Designing a minibinder against a Rhynchospora cystatin domain

This site on a cystatin domain-containing protein from Rhynchospora poses a problem of mixed chemistry. Its strands carry nonpolar leucine, methionine and valine side chains among glutamates, with polar loops and a helix alongside. A binder has to cover the nonpolar patches without stripping water from charged groups and leaving them unpaired.

Target sequence: MKHFFIMLPLLLISLSFHVPTSHSAGGWKPIENITDPHVQEIGNYAVSEHNRQSGDNLEFLGVMSGEKQVVAGTNYRLVLEASDEEGNVASYQAVVYERVWEGYRELNSFNHV

The starting binder has 65 residues and meets the site with two helices and the loop between them.

Starting sequence: MTLEEKGKLHKREFIDEARAHVLNLIQAAPGGKLTPEVEREIRAKIEEARQRFLAKKAEVAAEAQ

A model of the two together, with the target as the first chain:
């Protein structure tokens, strides 16, 4: 005879009602300090995640420009430079989503410009 | 040092120099902003570093023969 323990869902709703809110219209805004270490780190993440997904071996050189959009988290749209294994340098546009309070990042697009 | 280690060192030197050019030239620009003039200078500096890397890469390839 098998006993099934049905865990009743805990109805204690975690009131995660502190999703960061932005009063902005949800538009993309230029990043004022593009050399900010966090912004450069997001660019480096984008290249690393692209390599993992595609099998490429790009080396991140730097974010040249970008925009951000504050939602429940932050979308970054970056123009960055990277080098391939042969030393060919190209520009890429990457879109990265980040929820800082969770340590979560996600690469949404990565395209040669 | 092996030829493979030499090649990796030369590539690392290029990448480190190129990264420095992006950050330093933007930070030194008026208002810390990318302008067409600053962008052109960054690309030129990266290209100079790239050409040095390619020359060293060719030297390593010649040594392997």
């Amino acid at each position: 005879m098998k006993h099934f323990f049905i865990m009743l869902p805990l109805l204690l709703i975690s009131l995660s009602f502190h999703v960061p809110t932005s009063h902005s219209a949800g538009g993309w805004k230029p990043i004022e300090n593009i050399t900010d270490p966090h912004v450069q780190e997001i660019g480096n993440y984008a290249v690393s995640e692209h390599n993992r997904q595609s099998g490429d071996n790009l080396e991140f050189l730097g974010v040249m420009s970008g925009e951000k959009q504050v939602v429940a988290g932050t979308n970054y749209r970056l123009v960055l430079e990277a080098s391939d294994e042969e030393g060919n340098v190209a520009s890429y546009q990457a879109v990265v989503y980040e929820r800082v309070w969770e340590g979560y990042r996600e690469l949404n697009s990565f395209n040669h410009v | 040092m092996t030829l493979e280690e030499k090649g990796k060192l030369h590539k690392r030197e290029f990448i480190d120099e190129a990264r420095a050019h992006v950050l330093n030239l933007i930070q030194a620009a008026p208002g810390g902003k990318l302008t067409p003039e600053v962008e052109r200078e960054i690309r030129a500096k990266i290209e100079e570093a790239r050409q040095r890397f390619l020359a060293k890469k060719a030297e390593v390839a010649a040594e392997a023969q």

All structures, and all verdicts on whether binding rises, falls or holds, come from computation rather than measurement. Each variant is made from the best design so far and compared with it.

Lys33Gln, in the binder's loop, has a negative predicted effect. The lysine has no lasting contact, and the glutamine only grazes target Ile31 and Glu32. Binder Lys57 gains a salt bridge to target Glu86, but binder Arg12 loses one to target Glu59, and binder Gln27 loses its hydrogen bond to target Thr35. The losses may outweigh the gain, and the starting design stays.

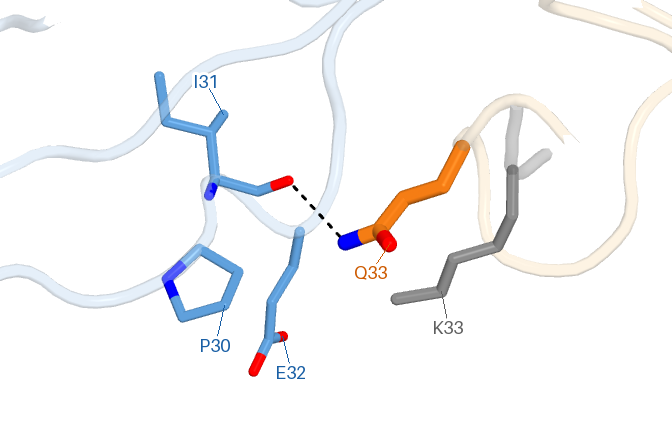
Lys33Gln near target Pro30, Ile31 and Glu32, with the old side chain in gray, the new one in orange and target residues in blue. Dashes in these pictures mark polar contacts in a single prediction; the text counts only contacts that most of the models share.

Phe53Tyr, in the binder's second helix, leaves the modelled interaction about the same. Phenylalanine rests against target Gly87, whereas tyrosine hardly reaches it. A new hydrogen bond from binder Lys11 to the backbone of target Glu85 may offset the looser fit. The substitution is not kept.

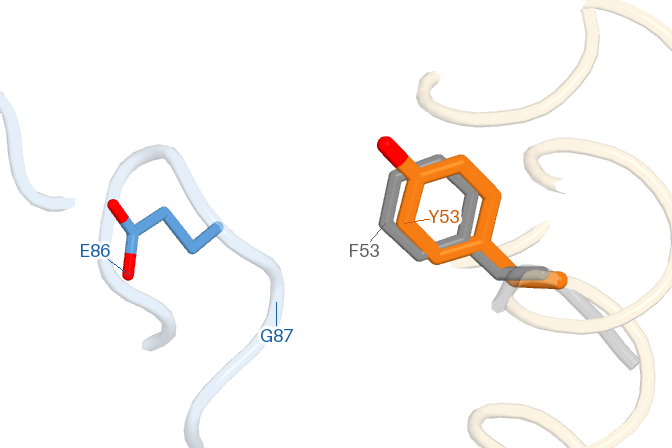
Phe53Tyr beside target Glu86 and Gly87.

Val22Ile/Leu34Ala/Phe53Trp, spanning the binder's first helix, loop and second helix, is expected to help. Isoleucine, one carbon larger than valine, keeps target Gly62 and Met64 and adds Leu61 and Glu81. Alanine still touches target Met64, and tryptophan extends from target Gly87 to Glu86. Binder Ile26 and Glu39 also settle against that methionine, although binder Arg12 loses its salt bridge and Ile46 eases off target Val89. Fuller coverage of the strands is a plausible reason, but no single substitution can take the credit. All three are carried forward.

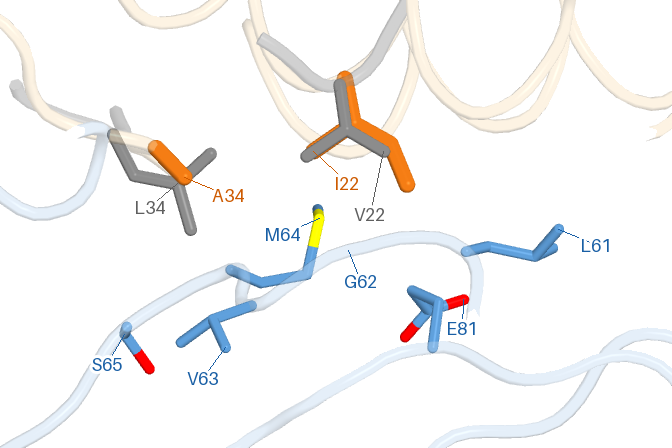
Val22Ile and Leu34Ala with target Leu61, Gly62, Met64 and Glu81.

With Ile46Ala, in the second helix, the modelled interaction gets weaker. Either side chain only brushes target Val89. Binder Ile22 loses target Glu81, while binder Phe14 and Arg50 gain contacts at target Gly87 and Glu86, respectively. The isoleucine may matter mostly by supporting the binder's own helices, and it stays.

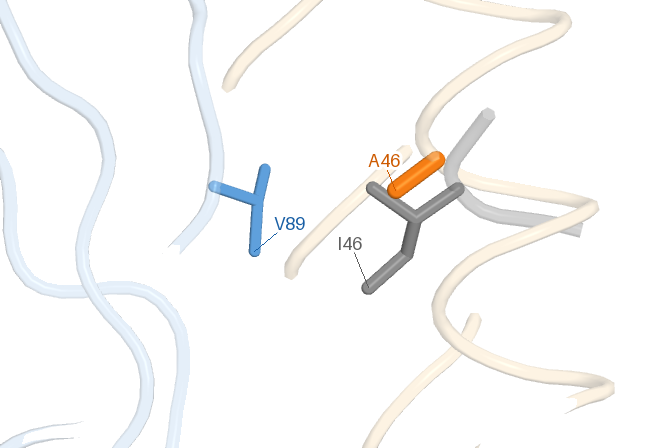
Ile46Ala next to target Val89.

Ile42Leu, a turn earlier on that helix, is expected to hurt. Isoleucine lies against target Met64, but leucine finds no stable partner. Binder Leu23 also loses target Gln40, and binder Gln27 loses target Thr35. Since the two side chains are isomers, the position of the branch probably matters to the fit. Ile42 is retained.

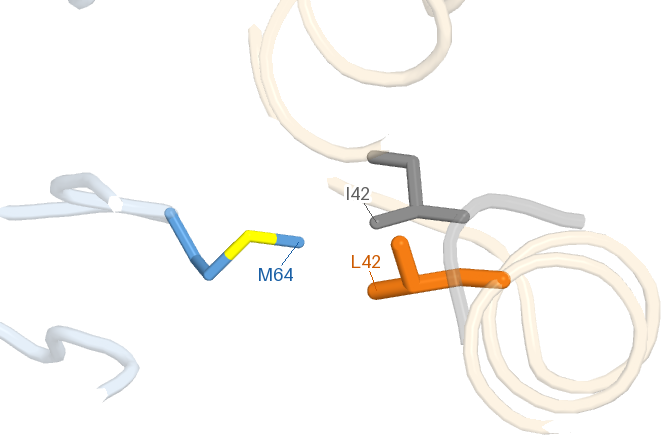
Ile42Leu beside target Met64.

For Val22 restored alongside two new acids, Ile22Val/Gln27Glu/Lys33Glu, the predicted effect is negative. On the first helix, valine gives up target Met64, and Glu27 loses the glutamine's packing and hydrogen bond with target Thr35. In the loop, Glu33 lacks the bond that lysine now makes to the backbone of target Ile31. Added negative charge may suit this acidic target poorly, but its effect cannot be separated from the lost packing. None of the three is kept.

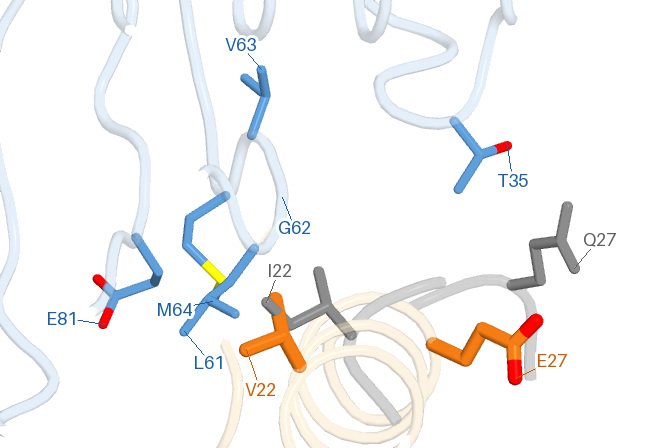
Ile22Val and Gln27Glu with target Thr35, Leu61, Gly62, Met64 and Glu81.

Leu23Ile, in the first helix, makes the modelled interaction stronger. Both residues sit against target Thr35 and Gln40, so the contacts do not explain the gain. Branching closer to the backbone may simply fit this spot more snugly. This variant becomes the best design so far.

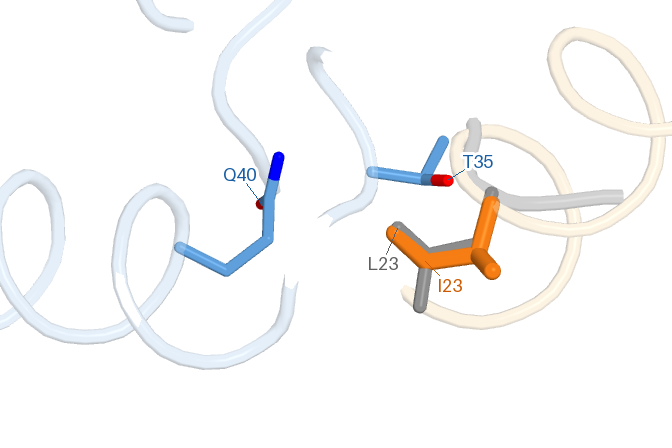
Leu23Ile against target Thr35 and Gln40.

Lys33Gln, now tried in the loop of the updated binder, is expected to hurt. Here lysine only skims target Ile31 and Glu32, while glutamine hydrogen-bonds to the target backbone at Ile31 and Gly66 and touches target Ile34 and Ser65. Binder Ala34 even gains a backbone hydrogen bond with target Met64. Yet the bond from binder Gln27 to target Thr35 disappears, as it did with this substitution before, suggesting that engaging the loop has a cost nearby. Lysine stays.

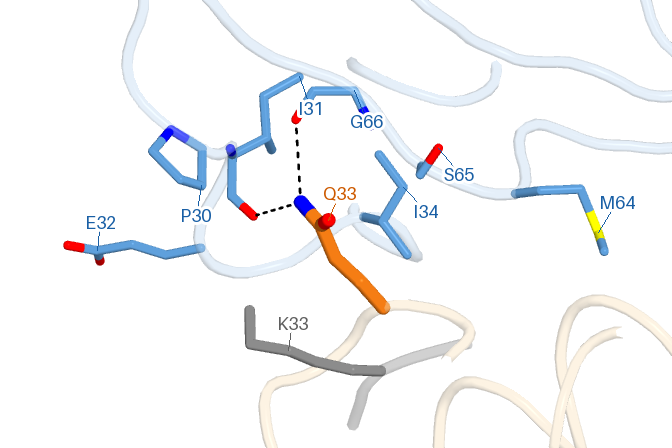
Lys33Gln among target Ile31, Glu32, Ile34, Met64, Ser65 and Gly66.

The predicted effect of Arg43Phe, in the second helix, is negative. A salt bridge with target Glu81 gives way to ring packing against target Met64 and Glu81, and binder Arg50 loses its hydrogen bonds to target Gly87 and Asn88. Covering a carboxylate with a nonpolar ring is probably a poor exchange for pairing its charge, so arginine is kept.

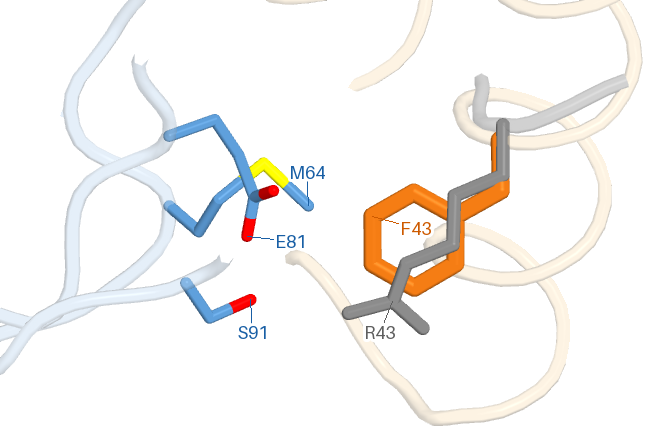
Arg43Phe with target Met64, Glu81 and Ser91.

Ile23Glu, in the first helix, makes the modelled interaction much weaker. Glutamate holds neither target Thr35 nor Gln40, both of which isoleucine covers. Binder Ile22 also loses target Gly62 and Met64, and binder Ile26 loses target Ile34, though some new packing appears elsewhere. A charged group that prefers water seems to unsettle this nonpolar stretch of the helix. Ile23 remains.

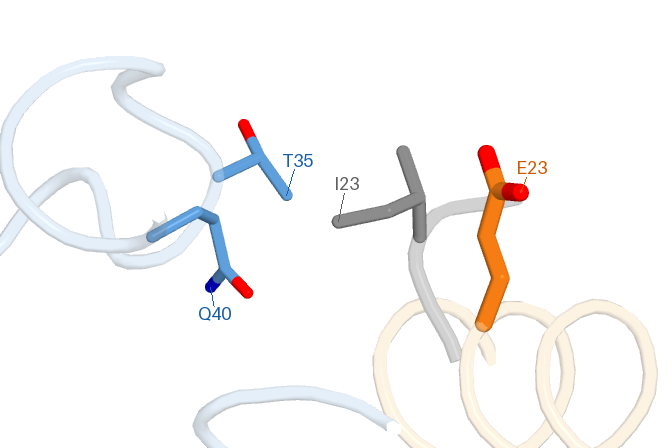
Ile23Glu near target Thr35 and Gln40.

His10Tyr, early in the first helix, has a strongly negative predicted effect. Neither residue keeps contact with the target, so there is no local explanation. Farther along, binder Ile23 leaves target Thr35 and Gln40 and binder Ile26 leaves target Ile34, while binder Phe14, Leu25 and Ile46 gain packing. This pattern suggests a shift in how the binder sits. Histidine is retained.

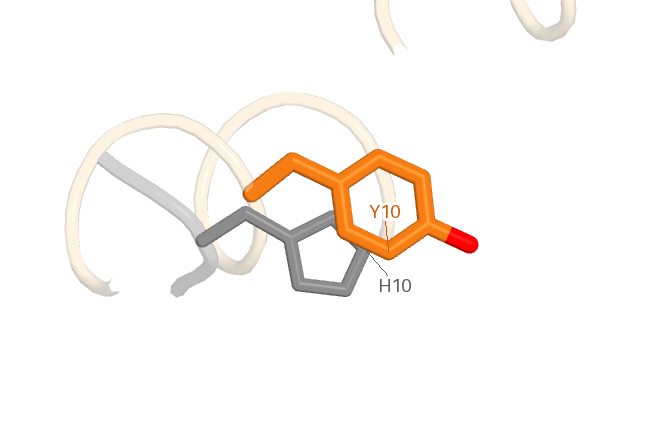
His10Tyr, with no target residue close enough to be drawn.

Phe14Tyr, a turn farther along, is expected to help. Phenylalanine only grazes target Ser83, Gly87 and Val89, whereas tyrosine rests on Gly87 and hydrogen-bonds to its backbone. The added hydroxyl plausibly anchors the ring at a glycine, where no side chain shields the main chain. Binder Arg43 gains packing with target Glu81 and Val89, and binder Arg50 bonds to the backbone of target Glu86. In exchange, binder Ile22 loses target Glu81 and binder Trp53 loses target Gly87. The tyrosine is carried forward.

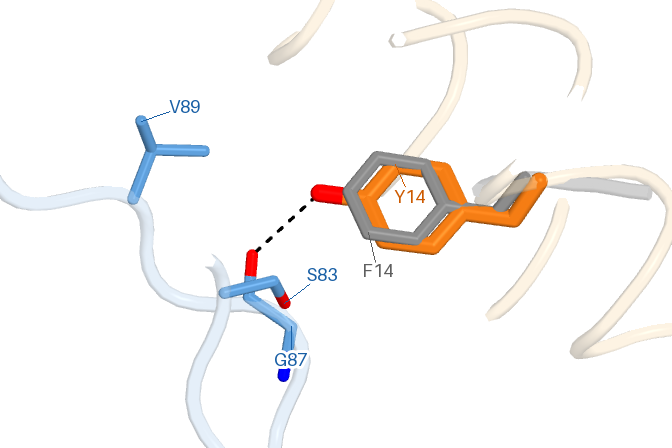
Phe14Tyr with target Ser83, Gly87 and Val89.

With Arg19Lys/Ile22Val/Trp53Phe, spread over both helices, the modelled interaction gets far weaker. Arginine forms a salt bridge with target Glu59, bonds to the backbone of target Phe60 and lies on target Leu61. Lysine keeps only the last of these, perhaps because its amine cannot span partners as arginine's broad guanidinium group does. Valine loses target Leu61, and phenylalanine scarcely reaches target Glu86, where tryptophan sat. Each substitution sheds contact, so the blame cannot be assigned to one. All are discarded.

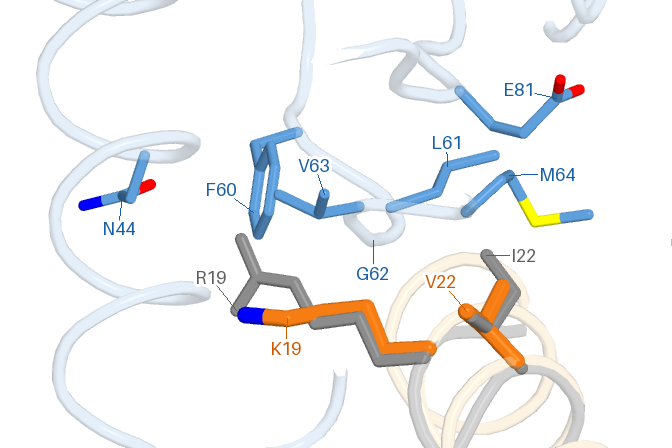
Arg19Lys and Ile22Val with target Asn44, Phe60, Leu61, Gly62 and Met64.

Asn24Arg, in the first helix, is expected to hurt considerably. Neither side chain has a lasting target partner, and the cause is unclear. The neighboring binder residues do change: Ile22 trades target Gly62 and Met64 for Glu81, and Ile23 loses target Thr35. An indirect disturbance of the helix's seating is possible. Asparagine stays.

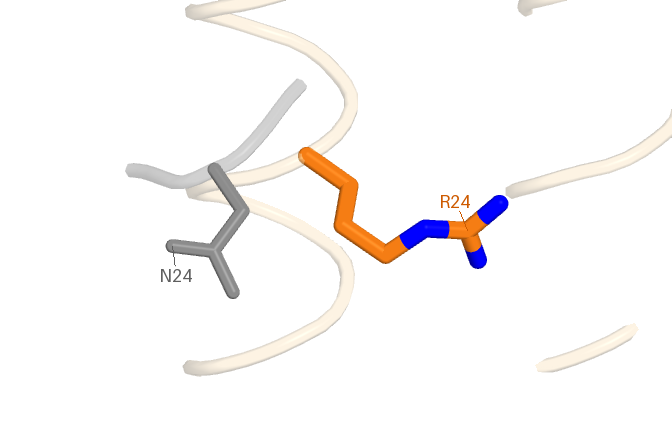
Asn24Arg, with no target residue near enough to appear.

Trp53Asn, in the second helix, has a negative predicted effect. The broad indole leans on target Glu86, while the short amide makes no sustained contact. Binder Arg50 also loses its bonds to the backbone of target Glu86 and Gly87, and binder Arg43 loses packing with target Glu81. A large ring may steady this end of the helix against the target loop, and tryptophan is kept.

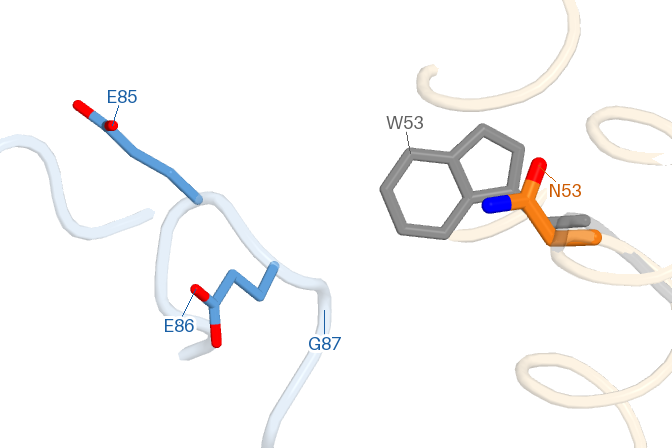
Trp53Asn beside target Glu85, Glu86 and Gly87.

Ala34Phe, in the binder's loop, leaves the modelled interaction much weaker. Both residues touch target Met64, but with phenylalanine, binder Ile22 loses target Gly62 and binder Ile23 loses target Thr35 and Gln40. The ring probably takes too much room and pushes the binder into another position, whose new contacts do not compensate. Alanine remains.

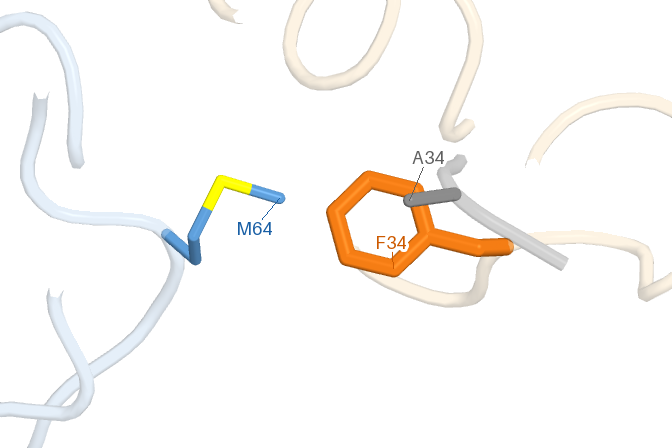
Ala34Phe at target Met64, with the old binder laid onto the new pose.

For Ile15Gly, in the first helix, the predicted effect is strongly negative. Isoleucine covers target Glu59 and Leu61, which glycine barely reaches. Binder Ile22 loses target Met64, and target Thr35 loses both its packing with binder Ile23 and its hydrogen bond with binder Gln27. Glycine removes nonpolar surface and tends to destabilize helices, and either could contribute. The substitution is dropped.

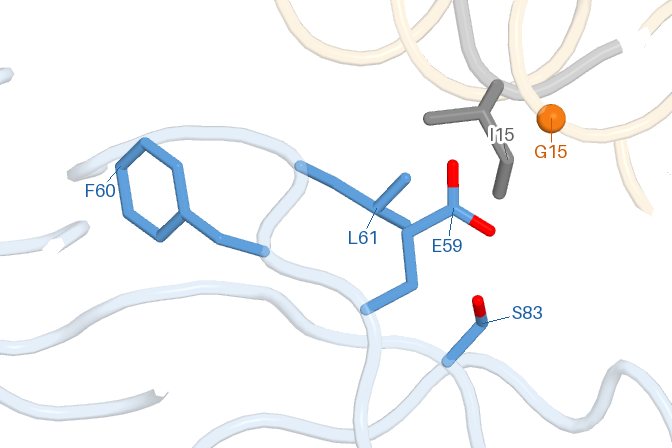
Ile15Gly with target Glu59, Phe60, Leu61 and Ser83.

The best design overall carries Phe14Tyr/Val22Ile/Leu23Ile/Leu34Ala/Phe53Trp. Its modelled interaction is far stronger than that of the starting design, and its interface is predicted with confidence.

Final sequence: MTLEEKGKLHKREYIDEARAHIINLIQAAPGGKATPEVEREIRAKIEEARQRWLAKKAEVAAEAQ

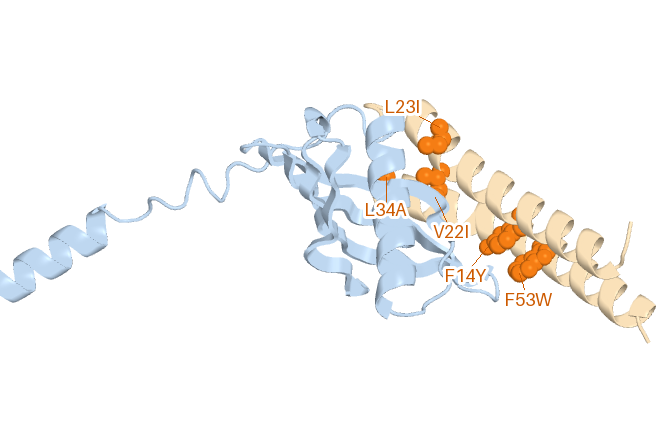
The whole final complex, with the target in pale blue, the binder in pale orange and the side chains that differ from the start as orange spheres.

The predictions favor a binder whose first helix presents a row of compact nonpolar side chains: Ile15 and Ala18 over target Leu61, Ile22 across target Leu61, Gly62 and Met64, and Ile23 and Ile26 by target Thr35. Binder Ala34, Glu39 and Ile42 complete the surroundings of the methionine. Shape counts as well as greasiness, since isoleucine is preferred to leucine at both binder positions 23 and 42.

Around this core, they favor polar groups with specific partners: binder Arg19 and Arg43 for target Glu59 and Glu81, binder Gln27 for target Thr35, and binder Tyr14 and Arg50 for the target backbone around Gly87. An aromatic ring at binder position 53 suits the same loop, and lysine is preferred to glutamine at position 33.

In the binder, the predictions argue against an acid at 23, a bulky ring at 34, a nonpolar ring at 43, and trimming the side chains at 15, 46 or 53. Positions off the interface are not automatically free, as tyrosine at 10 and arginine at 24 show. Extra contacts elsewhere are not expected to help when the first helix loses its hold around target Thr35.